How does a small protein grip a helical surface where oily side chains lie among charged ones? It must cover the nonpolar patches without stripping water from charges that it cannot partner. Our target is bacterial Cmr5, a protein associated with type III-B CRISPR systems, and our binder is a 94-residue minibinder that faces it with helices 1 and 3.

Target sequence: MRTLDQIRAEFAWKRISEHAATLLAEAQRQDEKKAEKQAAKEFEKYAKLAKGVPALVMSNGLLQTLAFLEAKGQKNPEHARLLEDIRSWLVGRDALVLPAQTHNFQQAMTALVGMDTLSYQRATEETQAILRWIRQLADTL

Starting binder sequence: DEEDDELDADELRLIMLKILAAAFAFANSSDEEERRKTGRLAVVLFIRLVRKAKKSGGKKFSKKSRQRFKRFARLFFKIFLLMRDSRRRSDRHQ

Structure prediction before any mutation:
Amino acid sequence: MRTLDQIRAEFAWKRISEHAATLLAEAQRQDEKKAEKQAAKEFEKYAKLAKGVPALVMSNGLLQTLAFLEAKGQKNPEHARLLEDIRSWLVGRDALVLPAQTHNFQQAMTALVGMDTLSYQRATEETQAILRWIRQLADTL
Amino acid sequence: DEEDDELDADELRLIMLKILAAAFAFANSSDEEERRKTGRLAVVLFIRLVRKAKKSGGKKFSKKSRQRFKRFARLFFKIFLLMRDSRRRSDRHQ
Repeated sequence: MRTLDQIRAEFAWKRISEHAATLLAEAQRQDEKKAEKQAAKEFEKYAKLAKGVPALVMSNGLLQTLAFLEAKGQKNPEHARLLEDIRSWLVGRDALVLPAQTHNFQQAMTALVGMDTLSYQRATEETQAILRWIRQLADTL
Repeated sequence: DEEDDELDADELRLIMLKILAAAFAFANSSDEEERRKTGRLAVVLFIRLVRKAKKSGGKKFSKKSRQRFKRFARLFFKIFLLMRDSRRRSDRHQ
């Protein structure tokens, strides 16, 4: 039997590992050593973002942070990826924060806006909990 | 000097990313031979990372990069085993 925090760690590693695999697969299609270095630099952008987002949640709140990631994600793939990582965790049956049919940003925001105070506070706390793992693991890299 | 630190960090990051990509393929492959190959690759790359860190002895890798390596090494087997166990549980529930 595993604790919720162990499940969070596994999720964060799976998301980070998938991200690495995606970036390297794109680089390998170009068959150039420079492309692999670019993949590492792209991952660095994600890692730097993940280091700062927990503080942004603390200072600006969950809704504003998610809106920021969505807005920036239009032009910055690392912002879109981190937003998807957060949403995917919150929709999952282990977190039990968002409805299972929450497939996109608009649905997530609709659900969060409609929450009572206790549910919204739990959503914020769970986002911070998963971000601690994402940041810690991304910062290792 | 700063470029040397950047190259060191980028090189270390690339090896770590390759280890993670192999672990992801291991966890998500439905083919047993592919799982064995990607699991072995993850371990081989990890051993290479350990040798590289030992040979450097602080010469090529910055203090920050060596600390990153130590954290990654401590977590590698725990996370790799969690990914392996997660795959086995998923298989049982299908």

All structures here are generated by computer, and the effects on binding are predicted from them rather than measured.

## Design 1: D10T and F24L

Q: Should the binder with D10T and F24L be considered a downgrade from the start?

A: No, it is a predicted upgrade, and we keep both replacements. In helix 1, D10 forms a salt bridge with target K41 but sits near the like charge of E44. Neutral threonine only grazes target K37 and A40, while leucine at 24 meets target S17 and E18 as phenylalanine did. Relief of repulsion may help, but we cannot separate the two changes.

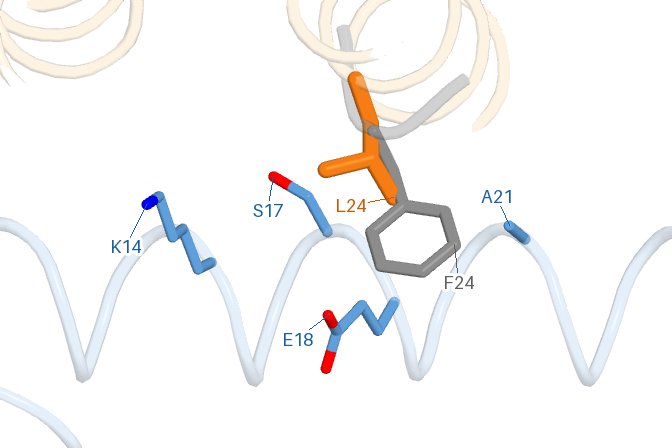
F24L beside target K14, S17, E18 and A21, with the old side chain gray, the new one orange and target residues blue. Here and below, any dashes link polar atoms that lie close in one sampled model; the text follows the consensus of the predictions, so the two can differ.

## Design 2: L14E

Q: Is L14E harmful or helpful to the complex?

A: Very harmful, by prediction, so leucine stays. This helix 1 residue rests against target E36, and with glutamate there the binder finds no reliable placement. Repulsion between the two carboxylates is a likely cause.

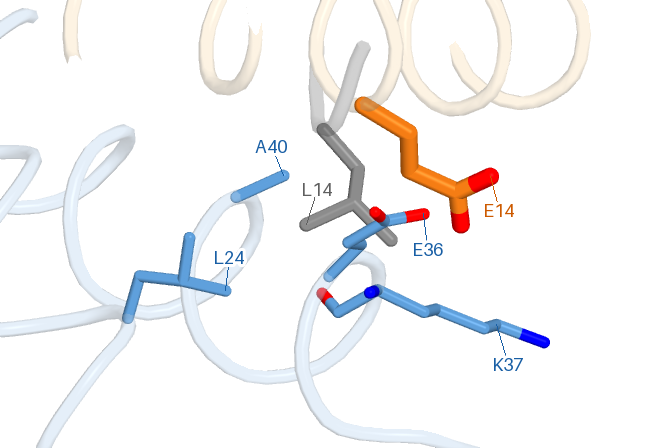
L14E with target L24, E36, K37 and A40.

## Design 3: R13K and R68Y

Q: Would the R13K and R68Y variant bind more weakly than the best design so far, or more strongly?

A: Far more weakly, we predict, and neither replacement is kept. In helix 1, R13 lies along target A40, F43 and E44, forms a salt bridge with E44 and hydrogen-bonds to the backbone of L141. In helix 3, R68 only brushes target D139, T140 and L141. The variant has no trustworthy bound structure. Lysine keeps the charge but may not bridge two partners as arginine's broad tip does, though the tyrosine could share the blame.

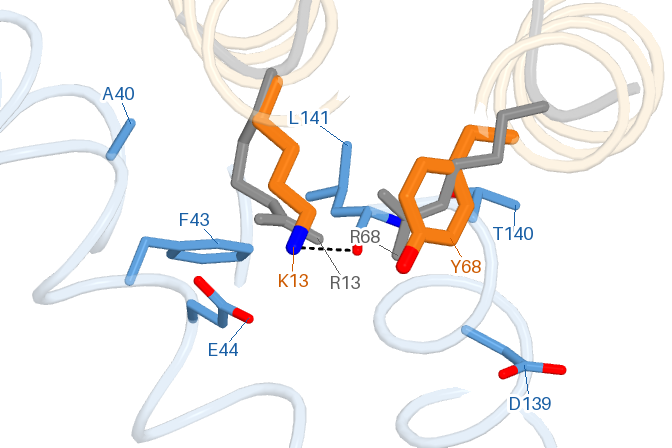
R13K and R68Y with target A40, F43, E44, D139, T140 and L141.

## Design 4: L20A and I79F

Q: Hypothetically, would L20A with I79F make binding worse or better?

A: Better, as computed, and both carry forward. In helix 1, L20 touches target W13, S17 and L141, whereas alanine reaches only S17. In helix 3, phenylalanine at 79 keeps isoleucine's contact with target W13 and adds E10. Binder F72 now meets W13 too, and binder R68 hydrogen-bonds to the backbone of target D139. Trimming one helix while enlarging the other may let helix 3 settle closer, but the credit belongs to the pair.

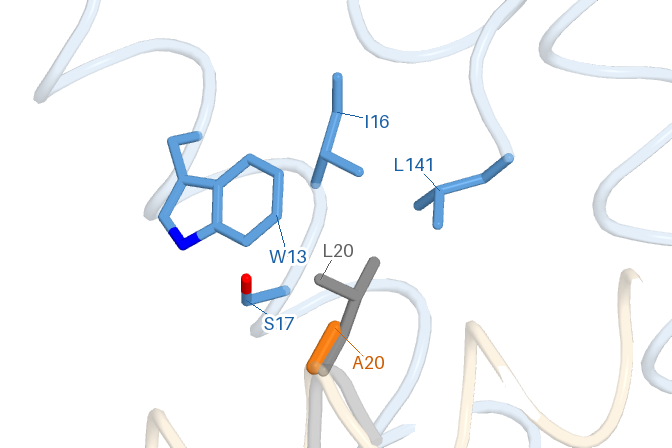
L20A with target W13, I16, S17 and L141.

## Design 5: R68K and R71F

Q: Is R68K with R71F a downgrade from the best design so far?

A: Yes, a predicted downgrade, so both helix 3 arginines remain. Lysine at 68 stays against target T140 and trades a hydrogen bond to the backbone of D139 for a salt bridge with it. Position 71 loses its own salt bridge to target D139, and the phenylalanine hardly reaches Q136. Exchanging an ion pair for a poorly buried ring may be the cost, although neither replacement is isolated here.

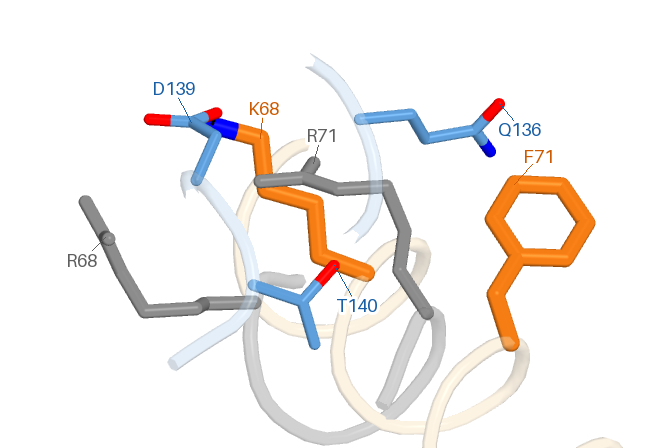
R68K and R71F near target Q136, D139 and T140, with the old binder laid onto the new pose.

## Design 6: L75V

Q: Does L75V harm the complex or help it?

A: It helps in the prediction, and we keep it. Leucine at this helix 3 position only skims target L137 and T140, while valine nestles against W13 and T140. Elsewhere, binder E6 gains a salt bridge with target K41, and binder F72 loses touch with target W13 and T140. The shorter side chain seems to let the binder reseat itself.

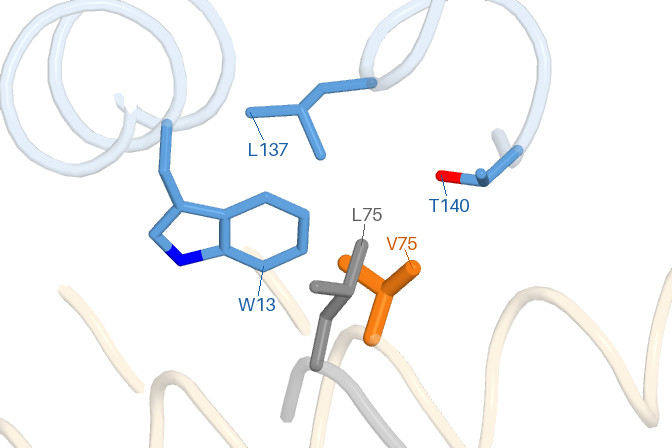
L75V with target W13, L137 and T140.

## Design 7: M16L and L82I

Q: Would M16L with L82I weaken binding or strengthen it?

A: Probably neither; predicted binding is roughly equal, and we keep neither. In helix 1, leucine at 16 touches target L141 just as methionine does. In helix 3, isoleucine at 82 firms up a faint contact with target E10, while binder R68 loses its hydrogen bond to the backbone of target D139. These small shifts may cancel.

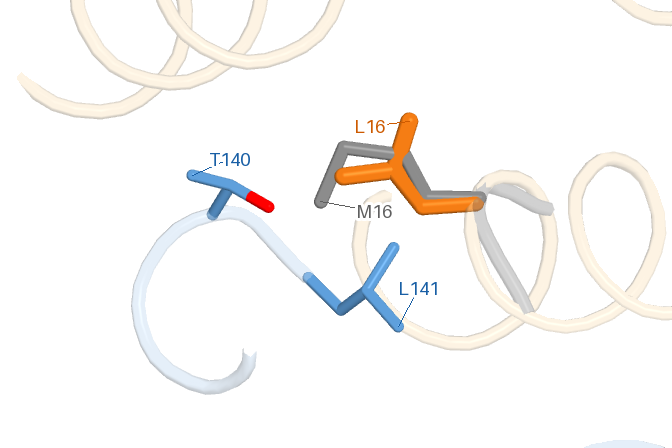
M16L with target T140 and L141.

## Design 8: R13N and A20S

Q: Suppose we make R13N and A20S: would binding be worse or better?

A: Much worse, as modelled, so both are dropped. No dependable arrangement of the two chains emerges. Asparagine is neutral and probably too short to replace R13's links to target E44 and the L141 backbone, while serine adds a hydroxyl where alanine sits against target S17. Either could hurt, but this is the second severe loss involving binder R13.

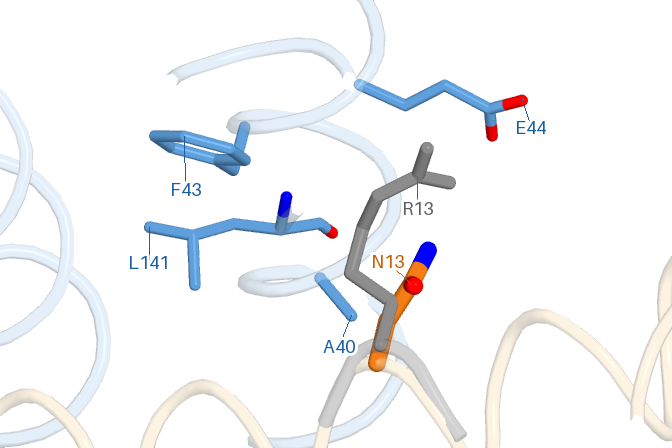
R13N with target A40, F43, E44 and L141.

## Design 9: R68K

Q: Should R68K on its own count as a downgrade?

A: No, it computes as essentially a lateral move, and arginine stays. Lysine also hydrogen-bonds to the backbone of target D139 and L141, and it leans on L141 as well, so either long, positive donor seems to serve. This points toward R71F as the trouble in design 5, though the binder has since acquired L75V.

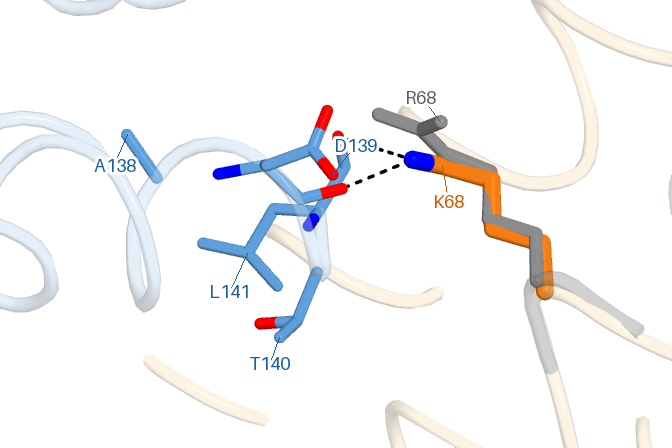
R68K with target A138, D139, T140 and L141.

## Design 10: R68K and F79V

Q: Is R68K together with F79V harmful or helpful?

A: Harmful, by prediction, and we leave both behind. Binder F79 spreads across target A9, W13 and L137, whereas valine reaches only W13. Lysine at 68 still bonds to the backbone of target D139, and touches L141 without the hydrogen bond. Since R68K alone is about neutral in this same binder, losing the broad ring is the likely cause.

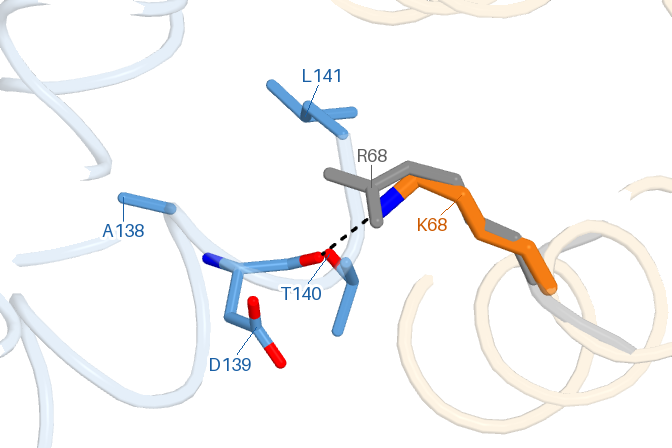
R68K beside target A138, D139, T140 and L141.

## Design 11: E6V

Q: Would the E6V variant bind more weakly or more strongly than the best design so far?

A: Probably neither; we expect about equal binding and retain glutamate. Valine gives up the salt bridge from helix 1 to target K41 and finds no lasting partner. Binder M83 gains contact with target W13, while binder R68 loses its bond to the backbone of target D139. The salt bridge may be worth little, as is common where water competes for both charges.

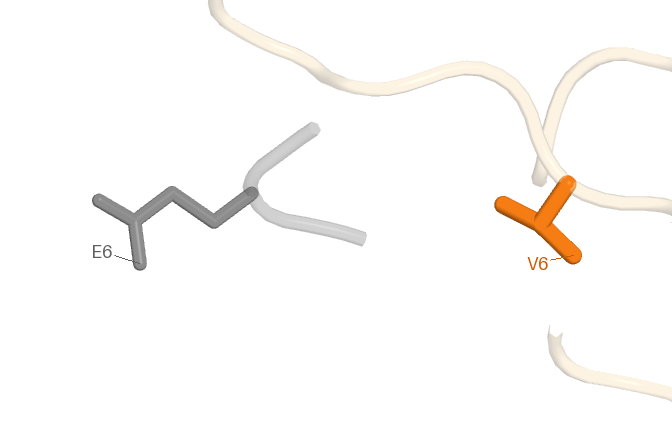
E6V, with the old binder laid onto the new pose and no target residue close enough to draw.

## Design 12: T10W and L82N

Q: If we made T10W and L82N, would the binder do worse or better?

A: Far worse, in the prediction, and neither is kept. Binder T10 touches only target K37, while tryptophan covers K37, A40, K41 and E44, and binder E6 loses its salt bridge to K41. Asparagine at 82 loses leucine's faint contact with target E10. Design 11 suggests that the lost bridge is not explanation enough. The ring may shield charged groups from water, or asparagine may destabilize helix 3; either way, more contact does not guarantee a better design.

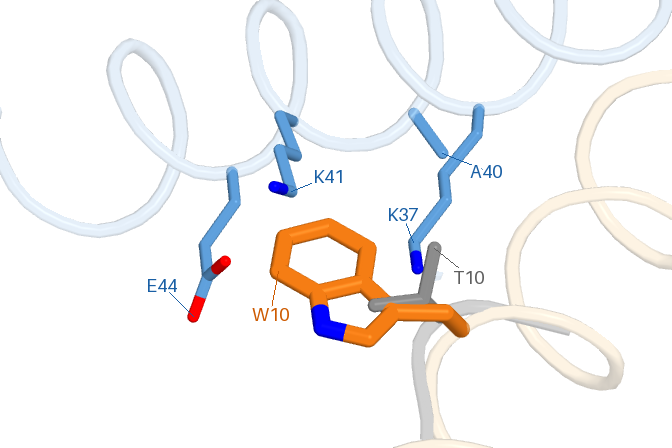
T10W with target K37, A40, K41 and E44.

## Design 13: L17E

Q: Should we regard L17E as a downgrade?

A: Yes, a large predicted one, so leucine stays. From helix 1, L17 sits in a nonpolar patch made by target A20, A40, F43 and L141. The glutamate variant cannot be placed with any confidence, probably because burying a charge there costs its hydration and offers no partner in return.

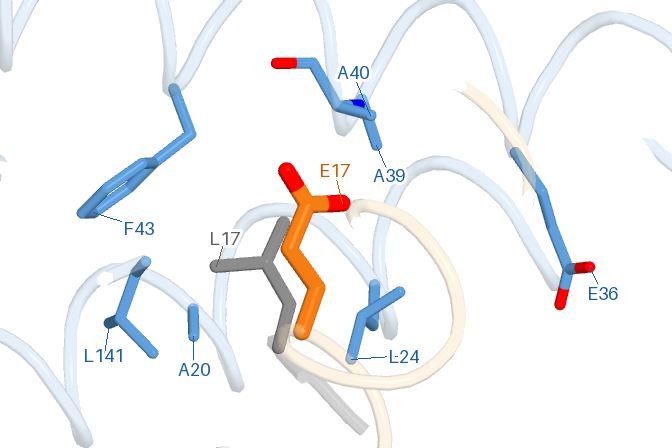
L17E laid onto the earlier design's pose, among target residues including A20, A40, F43 and L141.

## Design 14: M83W

Q: Is M83W harmful or helpful to the complex?

A: Helpful, as computed, and it carries forward. Methionine at this helix 3 position has no consistent contact in the best design so far. Tryptophan lies against target W13 and K14 and hydrogen-bonds to E10, so its flat ring and NH donor appear to suit this mixed patch. Binder F72 also regains target W13, while binder F79 lets go of target L137.

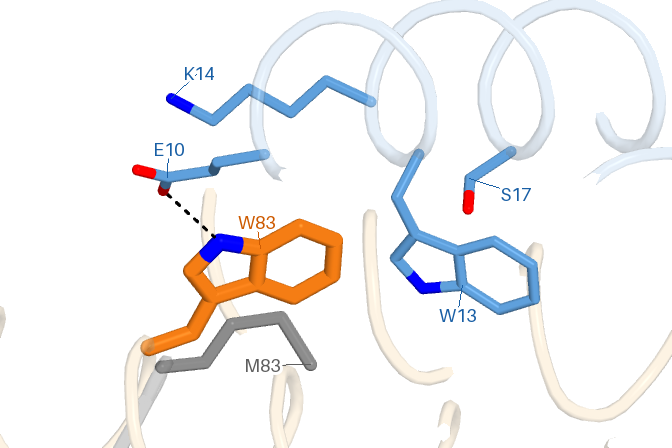
M83W with target E10, W13, K14 and S17.

## Design 15: S86K

Q: Would S86K give weaker or stronger binding?

A: Probably neither; the prediction is roughly unchanged, and serine stays. In helix 3, S86 has no regular partner. Lysine forms a salt bridge with target E10 but also approaches positive R2, so attraction and repulsion may offset each other. A new contact between binder L24 and target K14 brings no evident net gain.

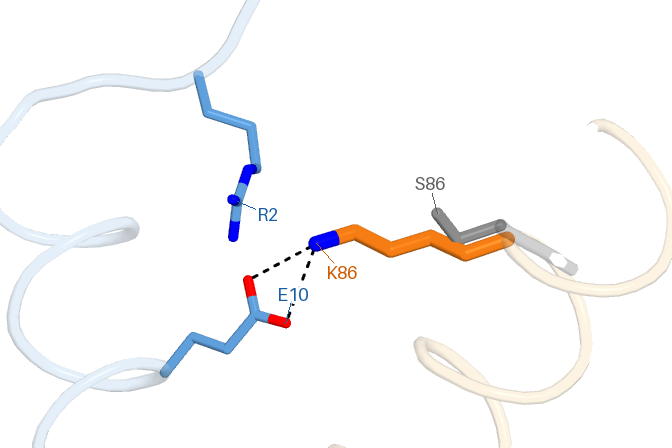
S86K with target R2 and E10.

## Design 16: A21L

Q: Hypothetically, would A21L make binding worse or better?

A: Far worse, we predict, so alanine stays. Either side chain at this helix 1 position meets the target's own A21. With leucine, however, binder R13, K18 and A20 lose contact with target F43, L24 and S17 respectively, although binder F79 regains target L137. The extra bulk probably props helix 1 away from the surface.

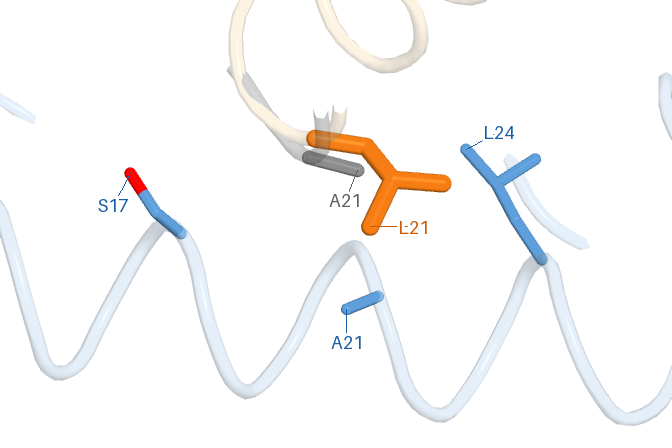
A21L with target S17, A21 and L24.

## What this target wants

The best design overall is design 14, which carries D10T, L20A, F24L, L75V, I79F and M83W. It is predicted to bind far better than the start, with a confidently modelled interface.

Final binder sequence: DEEDDELDATELRLIMLKIAAAALAFANSSDEEERRKTGRLAVVLFIRLVRKAKKSGGKKFSKKSRQRFKRFARVFFKFFLLWRDSRRRSDRHQ

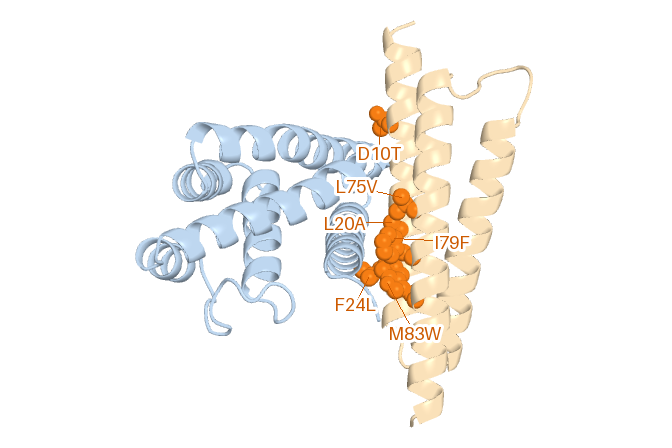
The whole final complex, with the target pale blue, the binder pale orange and side chains that differ from the start as orange spheres.

On binder helix 1, the predictions favor leucine at 14 and 17 and a small residue at 21; glutamate at either leucine, or added bulk at 21, is strongly disfavored. They also favor arginine at 13, reaching target E44 and the L141 backbone, along with threonine at 10, alanine at 20 and leucine at 24, although that evidence comes from paired replacements.

On helix 3, they favor a close fit around target W13: compact valine at 75, phenylalanine rather than valine at 79, and tryptophan at 83, with binder F72 alongside. Near target D139, arginine or lysine serves at 68, and arginine seems preferable to phenylalanine at 71. Outlying salt bridges from binder positions 6 and 86 make little predicted difference. Overall, the predictions favor covering the nonpolar patches closely, without burying unpartnered charges or adding bulk where the helices already meet.